# Mutating a minibinder against a nuclear transport factor 2 family protein

The target is a nuclear transport factor 2 family protein from Pseudonocardia.

Target sequence: MNVEFVNDMPESRPTTDPLSTASAVPYPALTRAARELFRSIDAMDVAAVLEMFAEDCALRFANQERVLGRSGVRQVIEALFSGIRALNHSITGLWSGTWERGAVVSVESEVTYTGLDGVRLEPLPATSTLRIERGLIQDFRVFMDPSPLFPTET

Starting binder sequence: SKKEKKKLQKKMKKAAKPAEKLLEKRAKKKGNYKLAKKLKKKLKRAVKKNDYRAFLRLIYIIIFTF

Structure prediction before any mutation:
Amino acid sequence: MNVEFVNDMPESRPTTDPLSTASAVPYPALTRAARELFRSIDAMDVAAVLEMFAEDCALRFANQERVLGRSGVRQVIEALFSGIRALNHSITGLWSGTWERGAVVSVESEVTYTGLDGVRLEPLPATSTLRIERGLIQDFRVFMDPSPLFPTET
Amino acid sequence: SKKEKKKLQKKMKKAAKPAEKLLEKRAKKKGNYKLAKKLKKKLKRAVKKNDYRAFLRLIYIIIFTF
């Protein structure tokens, strides 16, 4: 479900069918954008990833403070990509809705990391939300349980 | 092999730099200098010991938890 980014009559419009006002960004286009983001991430293509974000974007991992702007996002993904050989997202669900400034895409996935040592780790379930404004990601949130990355010492 | 272990250690050493940079920036913002110093020391130790599992865990903590 999505809400159009139109500054129009807020209280005079019934909200029983907000999708009728969100026709500017069709559901297939939202799905395609989400898949393109994760494809770019899986390619470890920093520039391609950053091009999808608004300059004044925000990125949040779980309970961390927001990372602000493309420069902040760059620092995070460069640190991640440097520490692994590869990653792959297997998208298991996509849903759309609205927020006050546009469309929201919710993604469920399993992410598989391959370490610098070439060892593939077990897939980790993750959920992400992409808040879209004017065709760019304005707010990106990621939630994942990292505990399987912390094995018992042997 | 010794050759593969040496290549991995070089990769970890290279990867540690952006992670340490991010850690220092976040520690300054959050005021968690004691914990950040401890994590940085653990990261350097993981590289020195060629312990990728410990290294990856620390990278994840720095990026997604700290």
């Amino acid at each position: 479900m999505n809400v159009e980014f139109v500054n129009d009559m807020p209280e005079s419009r019934p909200t029983t069918d907000p999708l009728s006002t969100a026709s500017a960004v069709p559901y297939p286009a939202l799905t395609r954008a989400a898949r393109e983001l994760f494809r770019s991430i899986d390619a470890m293509d920093v520039a391609a990833v950053l091009e999808m974000f608004a300059e004044d974007c925000a990125l949040r991992f779980a309970n961390q403070e927001r990372v602000l702007g493309r420069s902040g996002v760059r620092q995070v993904i460069e640190a991640l990509f440097s520490g692994i050989r590869a990653l792959n997202h297997s998208i298991t669900g996509l849903w759309s809705g609205t927020w006050e400034r546009g469309a929201v895409v919710s993604v469920e996935s399993e992410v598989t990391y391959t370490g610098l040592d070439g060892v593939r780790l077990e897939p980790l379930p993750a959920t992400s939300t992409l808040r879209i404004e004017r065709g760019l990601i304005q707010d990106f949130r990621v939630f994942m349980d990292p505990s399987p990355l912390f094995p018992t010492e042997t | 092999s010794k050759k593969e272990k040496k290549k991995l250690q070089k990769k970890m050493k290279k990867a540690a730099k952006p992670a340490e940079k991010l850690l220092e920036k976040r520690a300054k913002k959050k005021g968690n200098y004691k914990l950040a110093k401890k994590l940085k020391k653990k990261l350097k130790r993981a590289v020195k010991k060629n312990d990728y599992r410990a290294f990856l865990r620390l990278i994840y903590i720095i990026i997604f938890t700290f």

All structures and mutation effects here are computed predictions, not measurements.

## Trial 1: p.Ala19Asp, p.Phe64Val, p.Phe66Leu

Binder Ala19 grazes target Ala79, Phe64 rests against target Phe61 and Leu80, and Phe66's backbone hydrogen-bonds to target Gln64. Does binding rise after these mutations?

Prediction: No, it falls sharply. No reliable pose emerges, and no single mutation can be blamed. The starting design remains the parent, the best so far, until a variant outperforms it.

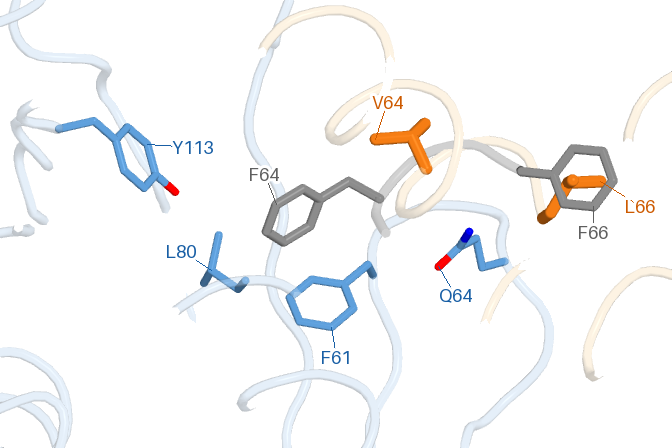
Mutations p.Phe64Val and p.Phe66Leu overlaid on the parent's pose, with old side chains gray, new ones orange, and target Phe61, Gln64 and Leu80 blue. The close-ups each come from a single predicted structure, whose polar contacts are dashed; only those that persist from model to model count as bonds in the text.

## Trial 2: p.Lys11Met, p.Ala19Gly, p.Phe64Leu

Binder Lys11 and Ala19 skim target Leu116 and Ala79 respectively, while Phe64 meets target Phe61 and Leu80. What's the effect on binding?

Prediction: Negative. Met11 settles against target Leu116, Gly19 remains peripheral, and Leu64 trades target Leu80 for Pro146. Losing an aromatic ring or loosening the helix with glycine may be responsible.

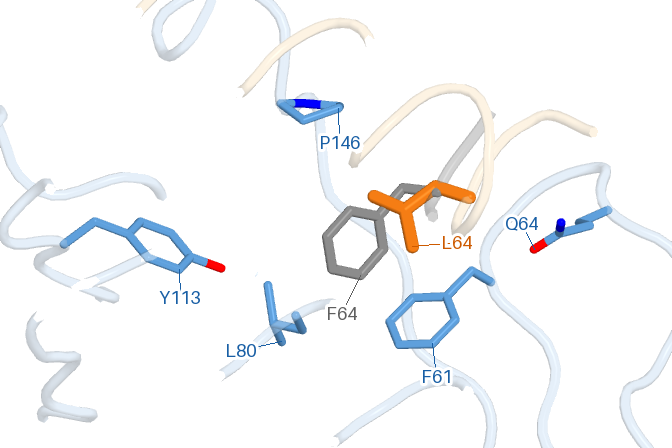
Mutation p.Phe64Leu beside target Phe61, Leu80 and Pro146.

## Trial 3: p.Lys11Ala, p.Arg57Lys

Binder Lys11 brushes target Leu116, and Arg57 lies against target Phe150. Suppose both mutations are introduced: what happens to binding?

Prediction: It likely improves. Ala11 still only brushes the target, while Lys57 adds target Pro151. That contact or alanine's preference for helices could help. Both mutations enter the parent.

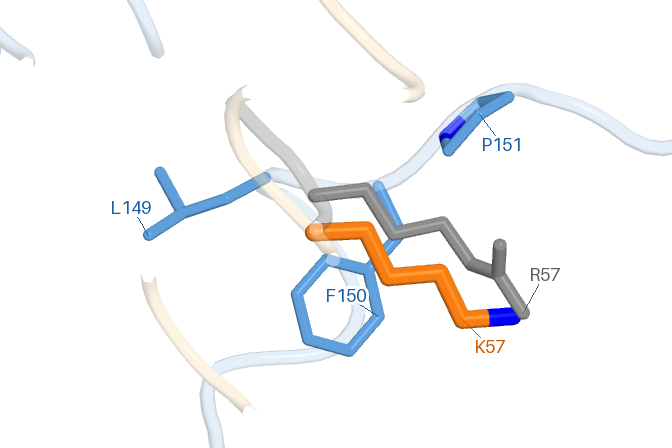
Mutation p.Arg57Lys beside target Phe150 and Pro151.

## Trial 4: p.Ile59Leu

Binder Ile59, in helix 3, scarcely reaches target Ala79. Does binding rise with leucine?

Prediction: No, it stays about level. Leu59 lightly touches target Ala79 and Gly83, suggesting that these similar side chains are interchangeable here. The parent is unchanged.

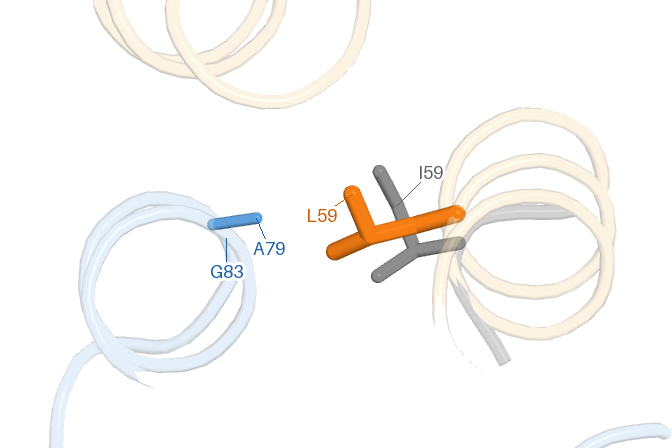
Mutation p.Ile59Leu near target Ala79 and Gly83.

## Trial 5: p.Lys21Ile, p.Lys30Arg, p.Lys57Glu

Binder Lys21 grazes target Gln75, Lys30 leans on target Glu65, and Lys57 meets target Phe150 and Pro151. What's the effect on binding?

Prediction: Neutral. Ile21 has no lasting contact, and Glu57 keeps both neighbors despite the reversed charge. Arg30 forms a salt bridge with target Glu65, perhaps offset by lost hydrogen bonds to target Gln64.

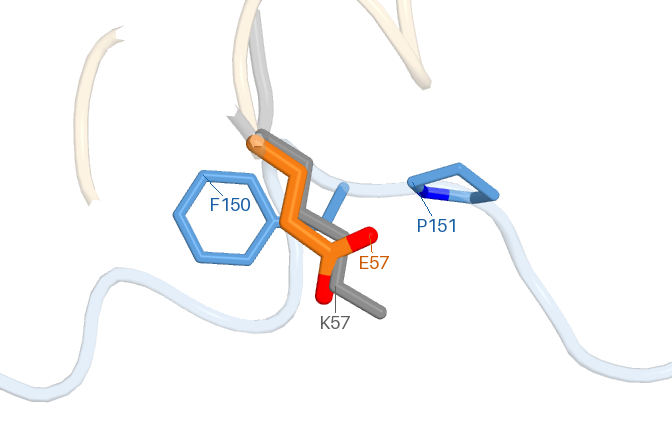
Mutation p.Lys57Glu beside target Phe150 and Pro151.

## Trial 6: p.Pro18Lys, p.Arg26Leu, p.Ile63Leu

Binder Pro18 sits on target Ala79, and Ile63 against target Phe61, Ala79 and Leu80. Binder Arg26 and Ile63's backbone hydrogen-bond to target Gln64. If all three change, how does binding respond?

Prediction: It probably weakens. Lys18 adds target Glu78 and Ser82, but Leu26's side chain cannot hydrogen-bond, and Leu63 exchanges target Phe61 and Ala79 for Val76. Either loss might matter.

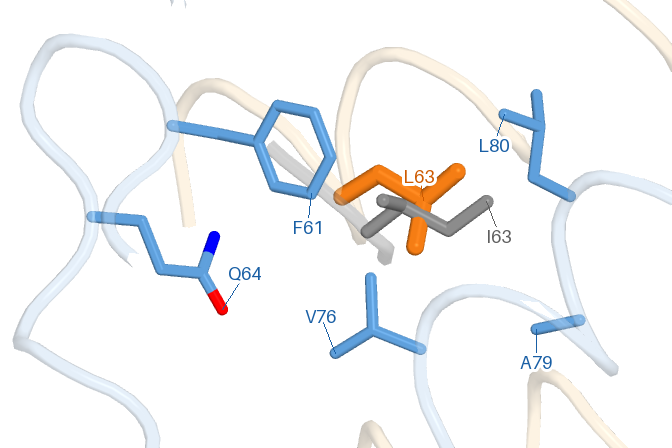
Mutation p.Ile63Leu among target Phe61, Val76, Ala79 and Leu80.

## Trial 7: p.Lys30Tyr, p.Tyr52Trp, p.Phe64Gly

Binder Lys30 contacts target Glu65, and Phe64 target Phe61. Binder Tyr52 lies along the target's Gly115–Asp117 loop, hydrogen-bonding to the backbones of target Gly83 and Leu116. Does binding rise after these mutations?

Prediction: No, it drops steeply. Tyr30 loses steady contact, Trp52 swaps those backbone bonds for one to target Asp117, and Gly64 has no side chain to bury. The changes at binder positions 52 and 64 are both plausible causes.

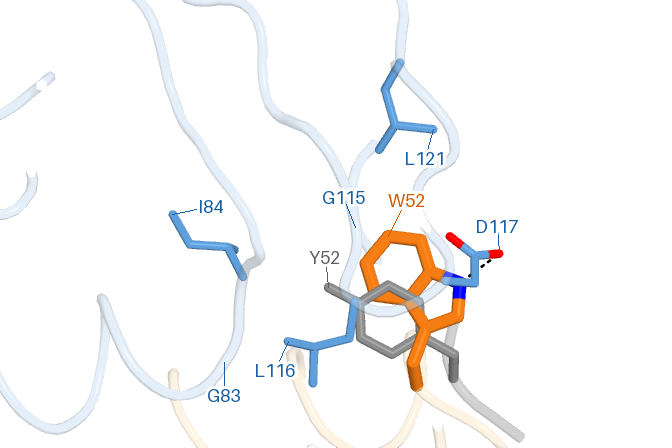
Mutation p.Tyr52Trp near target Gly83, Leu116 and Asp117.

## Trial 8: p.Leu56Val

Binder Leu56, in helix 3, lightly touches target Gly83, Ile84, Leu121 and Leu149. How does valine affect binding?

Prediction: Negative, strongly so. Val56 grazes only target Leu149, and binder Tyr52 loses its bond to target Gly83. Valine is shorter and less suited to helices, so it may underfill this hydrophobic patch and unsettle its neighbors.

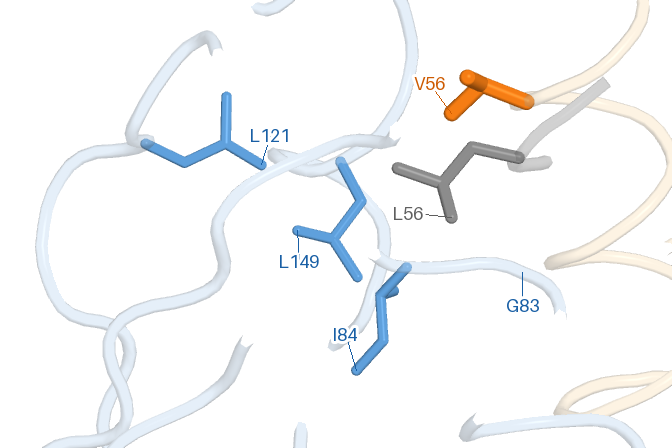
Mutation p.Leu56Val among target Ile84, Leu121 and Leu149.

## Trial 9: p.Lys25Arg, p.Tyr52His

Binder Lys25 hydrogen-bonds to target Gln75, and Tyr52 to the target backbone at Gly83 and Leu116. Suppose both are replaced: what happens to binding?

Prediction: It probably weakens greatly. Arg25 preserves its bond, whereas His52 keeps the bond to target Leu116 but not Gly83. Histidine may be too short to bridge them.

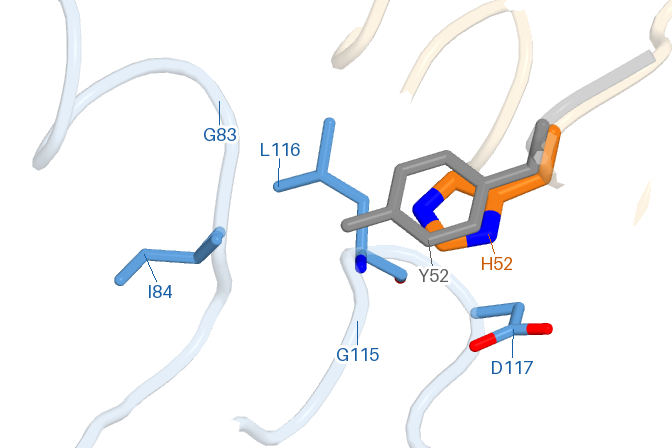
Mutation p.Tyr52His near target Gly83 and Leu116.

## Trial 10: p.Ala15Pro, p.Lys21Phe

In binder helix 1, Ala15 rests on target Ser82 and Lys21 skims target Gln75. Does binding rise with this pair?

Prediction: No, it falls heavily. The binder cannot be placed with confidence, so contacts offer no explanation. Proline lacks a backbone amide hydrogen and may distort the helix, though it isn't tested alone.

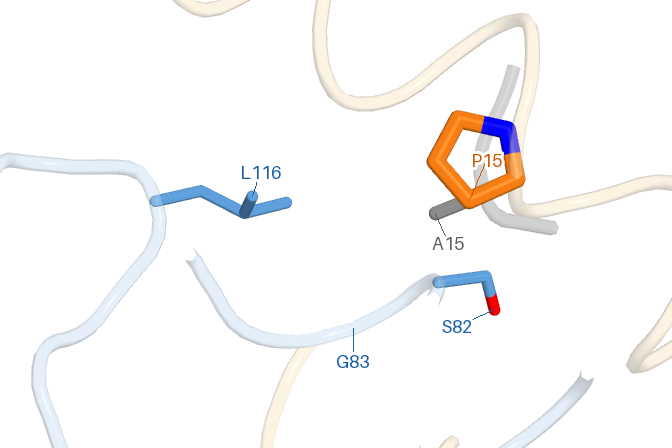
Mutation p.Ala15Pro near target Ser82, Gly83 and Leu116.

## Trial 11: p.Ala19Asp

Binder Ala19, in helix 1, just reaches target Ala79. What's the effect of aspartate alone on binding?

Prediction: Negative, by a wide margin. Asp19 still grazes that residue, but binder Leu22 and Lys30 lose their packing against target Val76 and Glu65. A charge may be poorly tolerated beside this nonpolar surface.

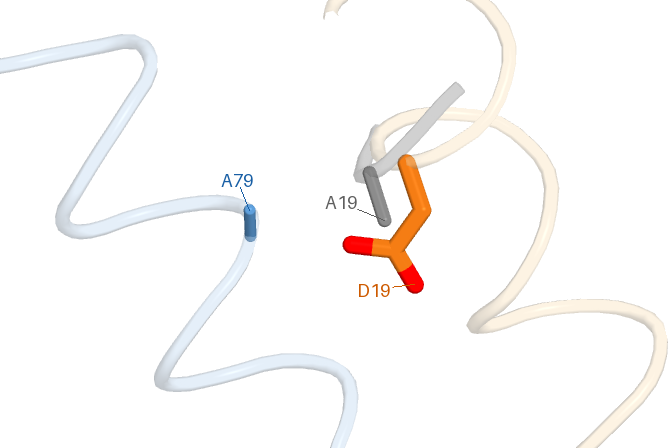
Mutation p.Ala19Asp beside target Ala79.

## Trial 12: p.Tyr52Leu, p.Lys57Leu

Binder Tyr52 bridges target Gly83 and Leu116, while Lys57 lies against target Phe150 and Pro151. If both become leucine, how does binding respond?

Prediction: It likely weakens severely. There is no dependable pose to inspect, but leucine's inability to replace tyrosine's side-chain hydrogen bonding is a reasonable suspect.

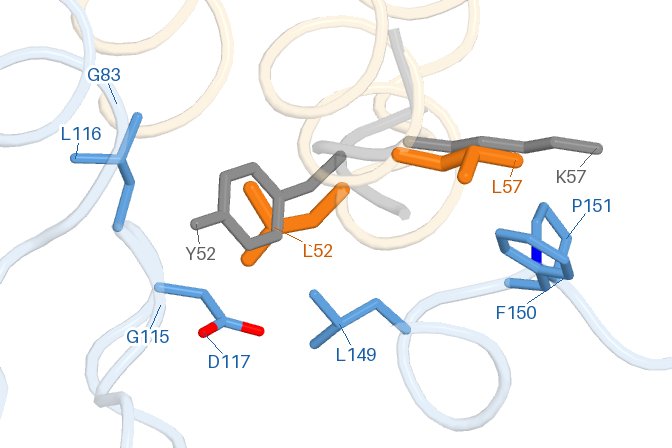
Mutations p.Tyr52Leu and p.Lys57Leu with target Gly83, Leu116, Phe150 and Pro151.

## Trial 13: p.Pro18Tyr, p.Tyr52Ile

Binder Pro18 contacts target Ala79, and Tyr52 links target Gly83 to the Gly115–Asp117 loop. Does binding rise after these mutations?

Prediction: No, it plunges. Tyr18 adds target Glu78 and Ser82, but Ile52 retains only packing against target Asp117. Every Tyr52 replacement fares badly, suggesting a need for its ring and hydroxyl, although other mutations always accompany it.

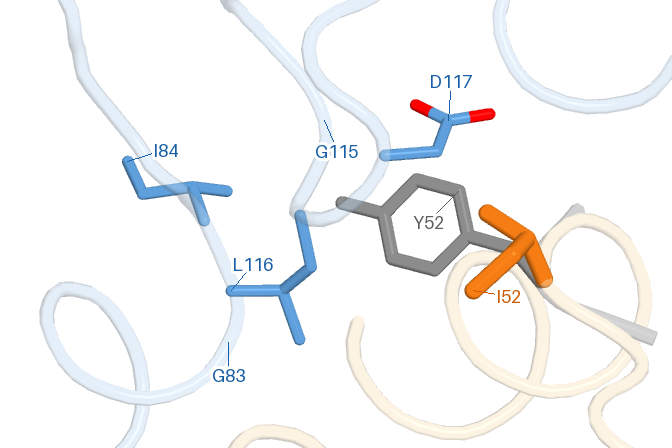
Mutation p.Tyr52Ile near target Gly83, Leu116 and Asp117.

## Trial 14: p.Phe66Leu

Phe66, the binder's C-terminal residue, makes only glancing contact with target Gln64 in this parent. What does leucine do to binding?

Prediction: Positive, and strongly. Leu66's backbone hydrogen-bonds to target Gln64, binder Phe64 regains target Leu80, and binder Lys30 forms a salt bridge with target Glu65. The smaller side chain may let the tail seat better. This variant becomes the parent.

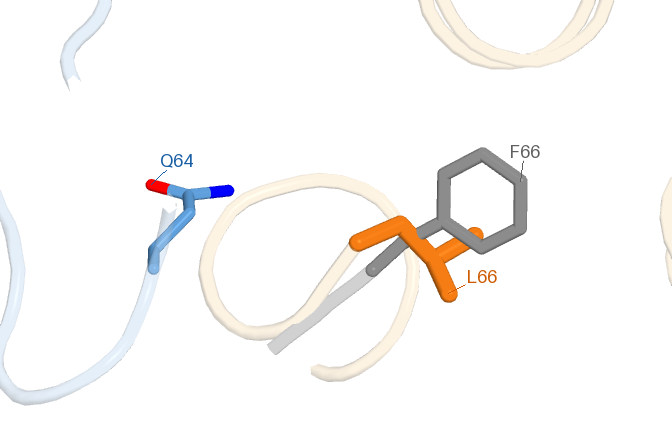
Mutation p.Phe66Leu beside target Gln64.

## Trial 15: p.Lys57Arg, p.Ile63Leu, p.Thr65Glu

Binder Lys57 meets target Phe150. Binder Ile63 rests on target Ala79 and Leu80, and its backbone bonds to target Gln64, which binder Thr65 brushes. Suppose all three change: what happens to binding?

Prediction: It probably declines. Arg57 merely grazes target Thr152, Leu63 keeps only target Leu80, and Glu65 finds no stable partner. Both variants carrying Leu63 lose ground, hinting that isoleucine's shape fits better.

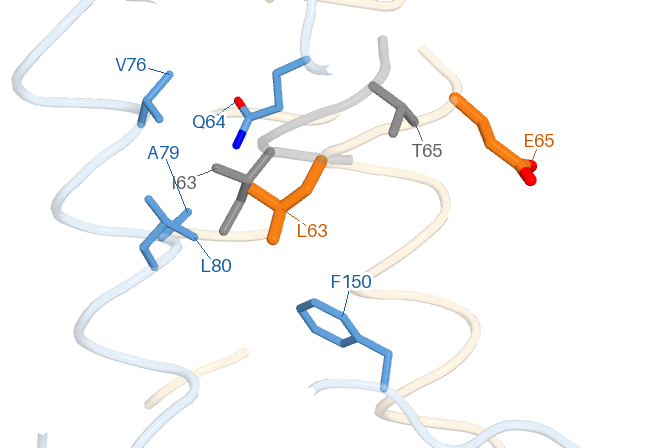
Mutations p.Ile63Leu and p.Thr65Glu with target Gln64, Ala79 and Leu80.

## Trial 16: p.Lys30His, p.Ile59Leu, p.Tyr60Phe

Binder Lys30 forms a salt bridge with target Glu65, Ile59 lacks steady contact, and Tyr60 lies against target Pro146 and Phe150. Does binding rise after these mutations?

Prediction: Yes, it rises. His30 gives up the salt bridge, Leu59 meets target Gly83, and Phe60 nestles among target Leu80, Tyr113, Leu149 and Phe150. Shedding a hydroxyl may suit this largely hydrophobic pocket, though that mutation isn't isolated. All three are kept.

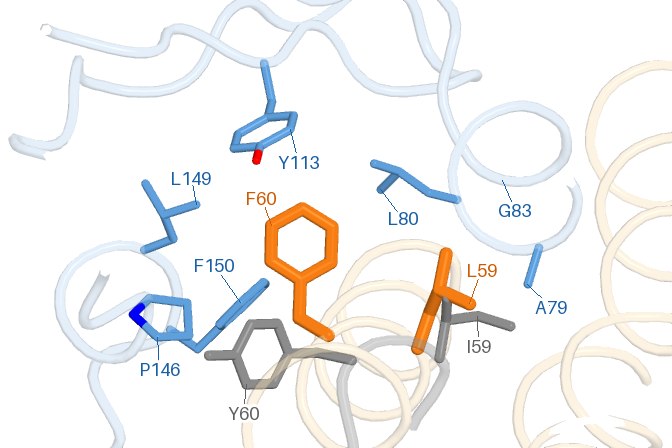
Mutations p.Tyr60Phe and p.Ile59Leu among target Leu80, Gly83, Tyr113 and Phe150.

## The resulting design and its lessons

The best design comes from trial 16 and is predicted to bind far better than the start. It carries p.Lys11Ala, p.Lys30His, p.Arg57Lys, p.Ile59Leu, p.Tyr60Phe and p.Phe66Leu.

Final binder sequence: SKKEKKKLQKAMKKAAKPAEKLLEKRAKKHGNYKLAKKLKKKLKRAVKKNDYRAFLKLLFIIIFTL

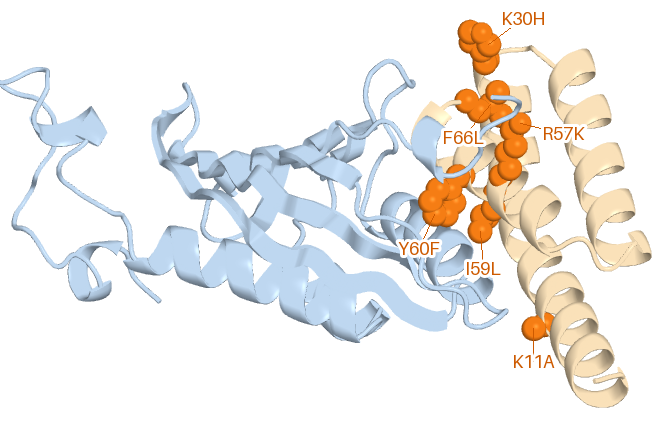
The final complex, with the target pale blue, the binder pale orange and mutated side chains as orange spheres.

The predictions favor an interface built around binder helix 3: tyrosine at 52 to bridge the target backbone, leucine at 56 for hydrophobic reach, and Phe60, Ile63 and Phe64 around target Leu80. Leucine is preferred at the terminal position 66, with its backbone bonded to target Gln64. Of these choices, only Leu56 and Leu66 are supported by single mutations.

Along binder helix 1, they favor alanine at 15 and 19, with polar Lys25 and Arg26 reaching target Gln75 and Gln64. Binder positions 30, 57 and 59 appear more forgiving. The predictions argue against aspartate at 19 and valine at 56 and, less directly, against replacing Tyr52, shrinking Phe64, or placing proline at 15 or leucine at 63.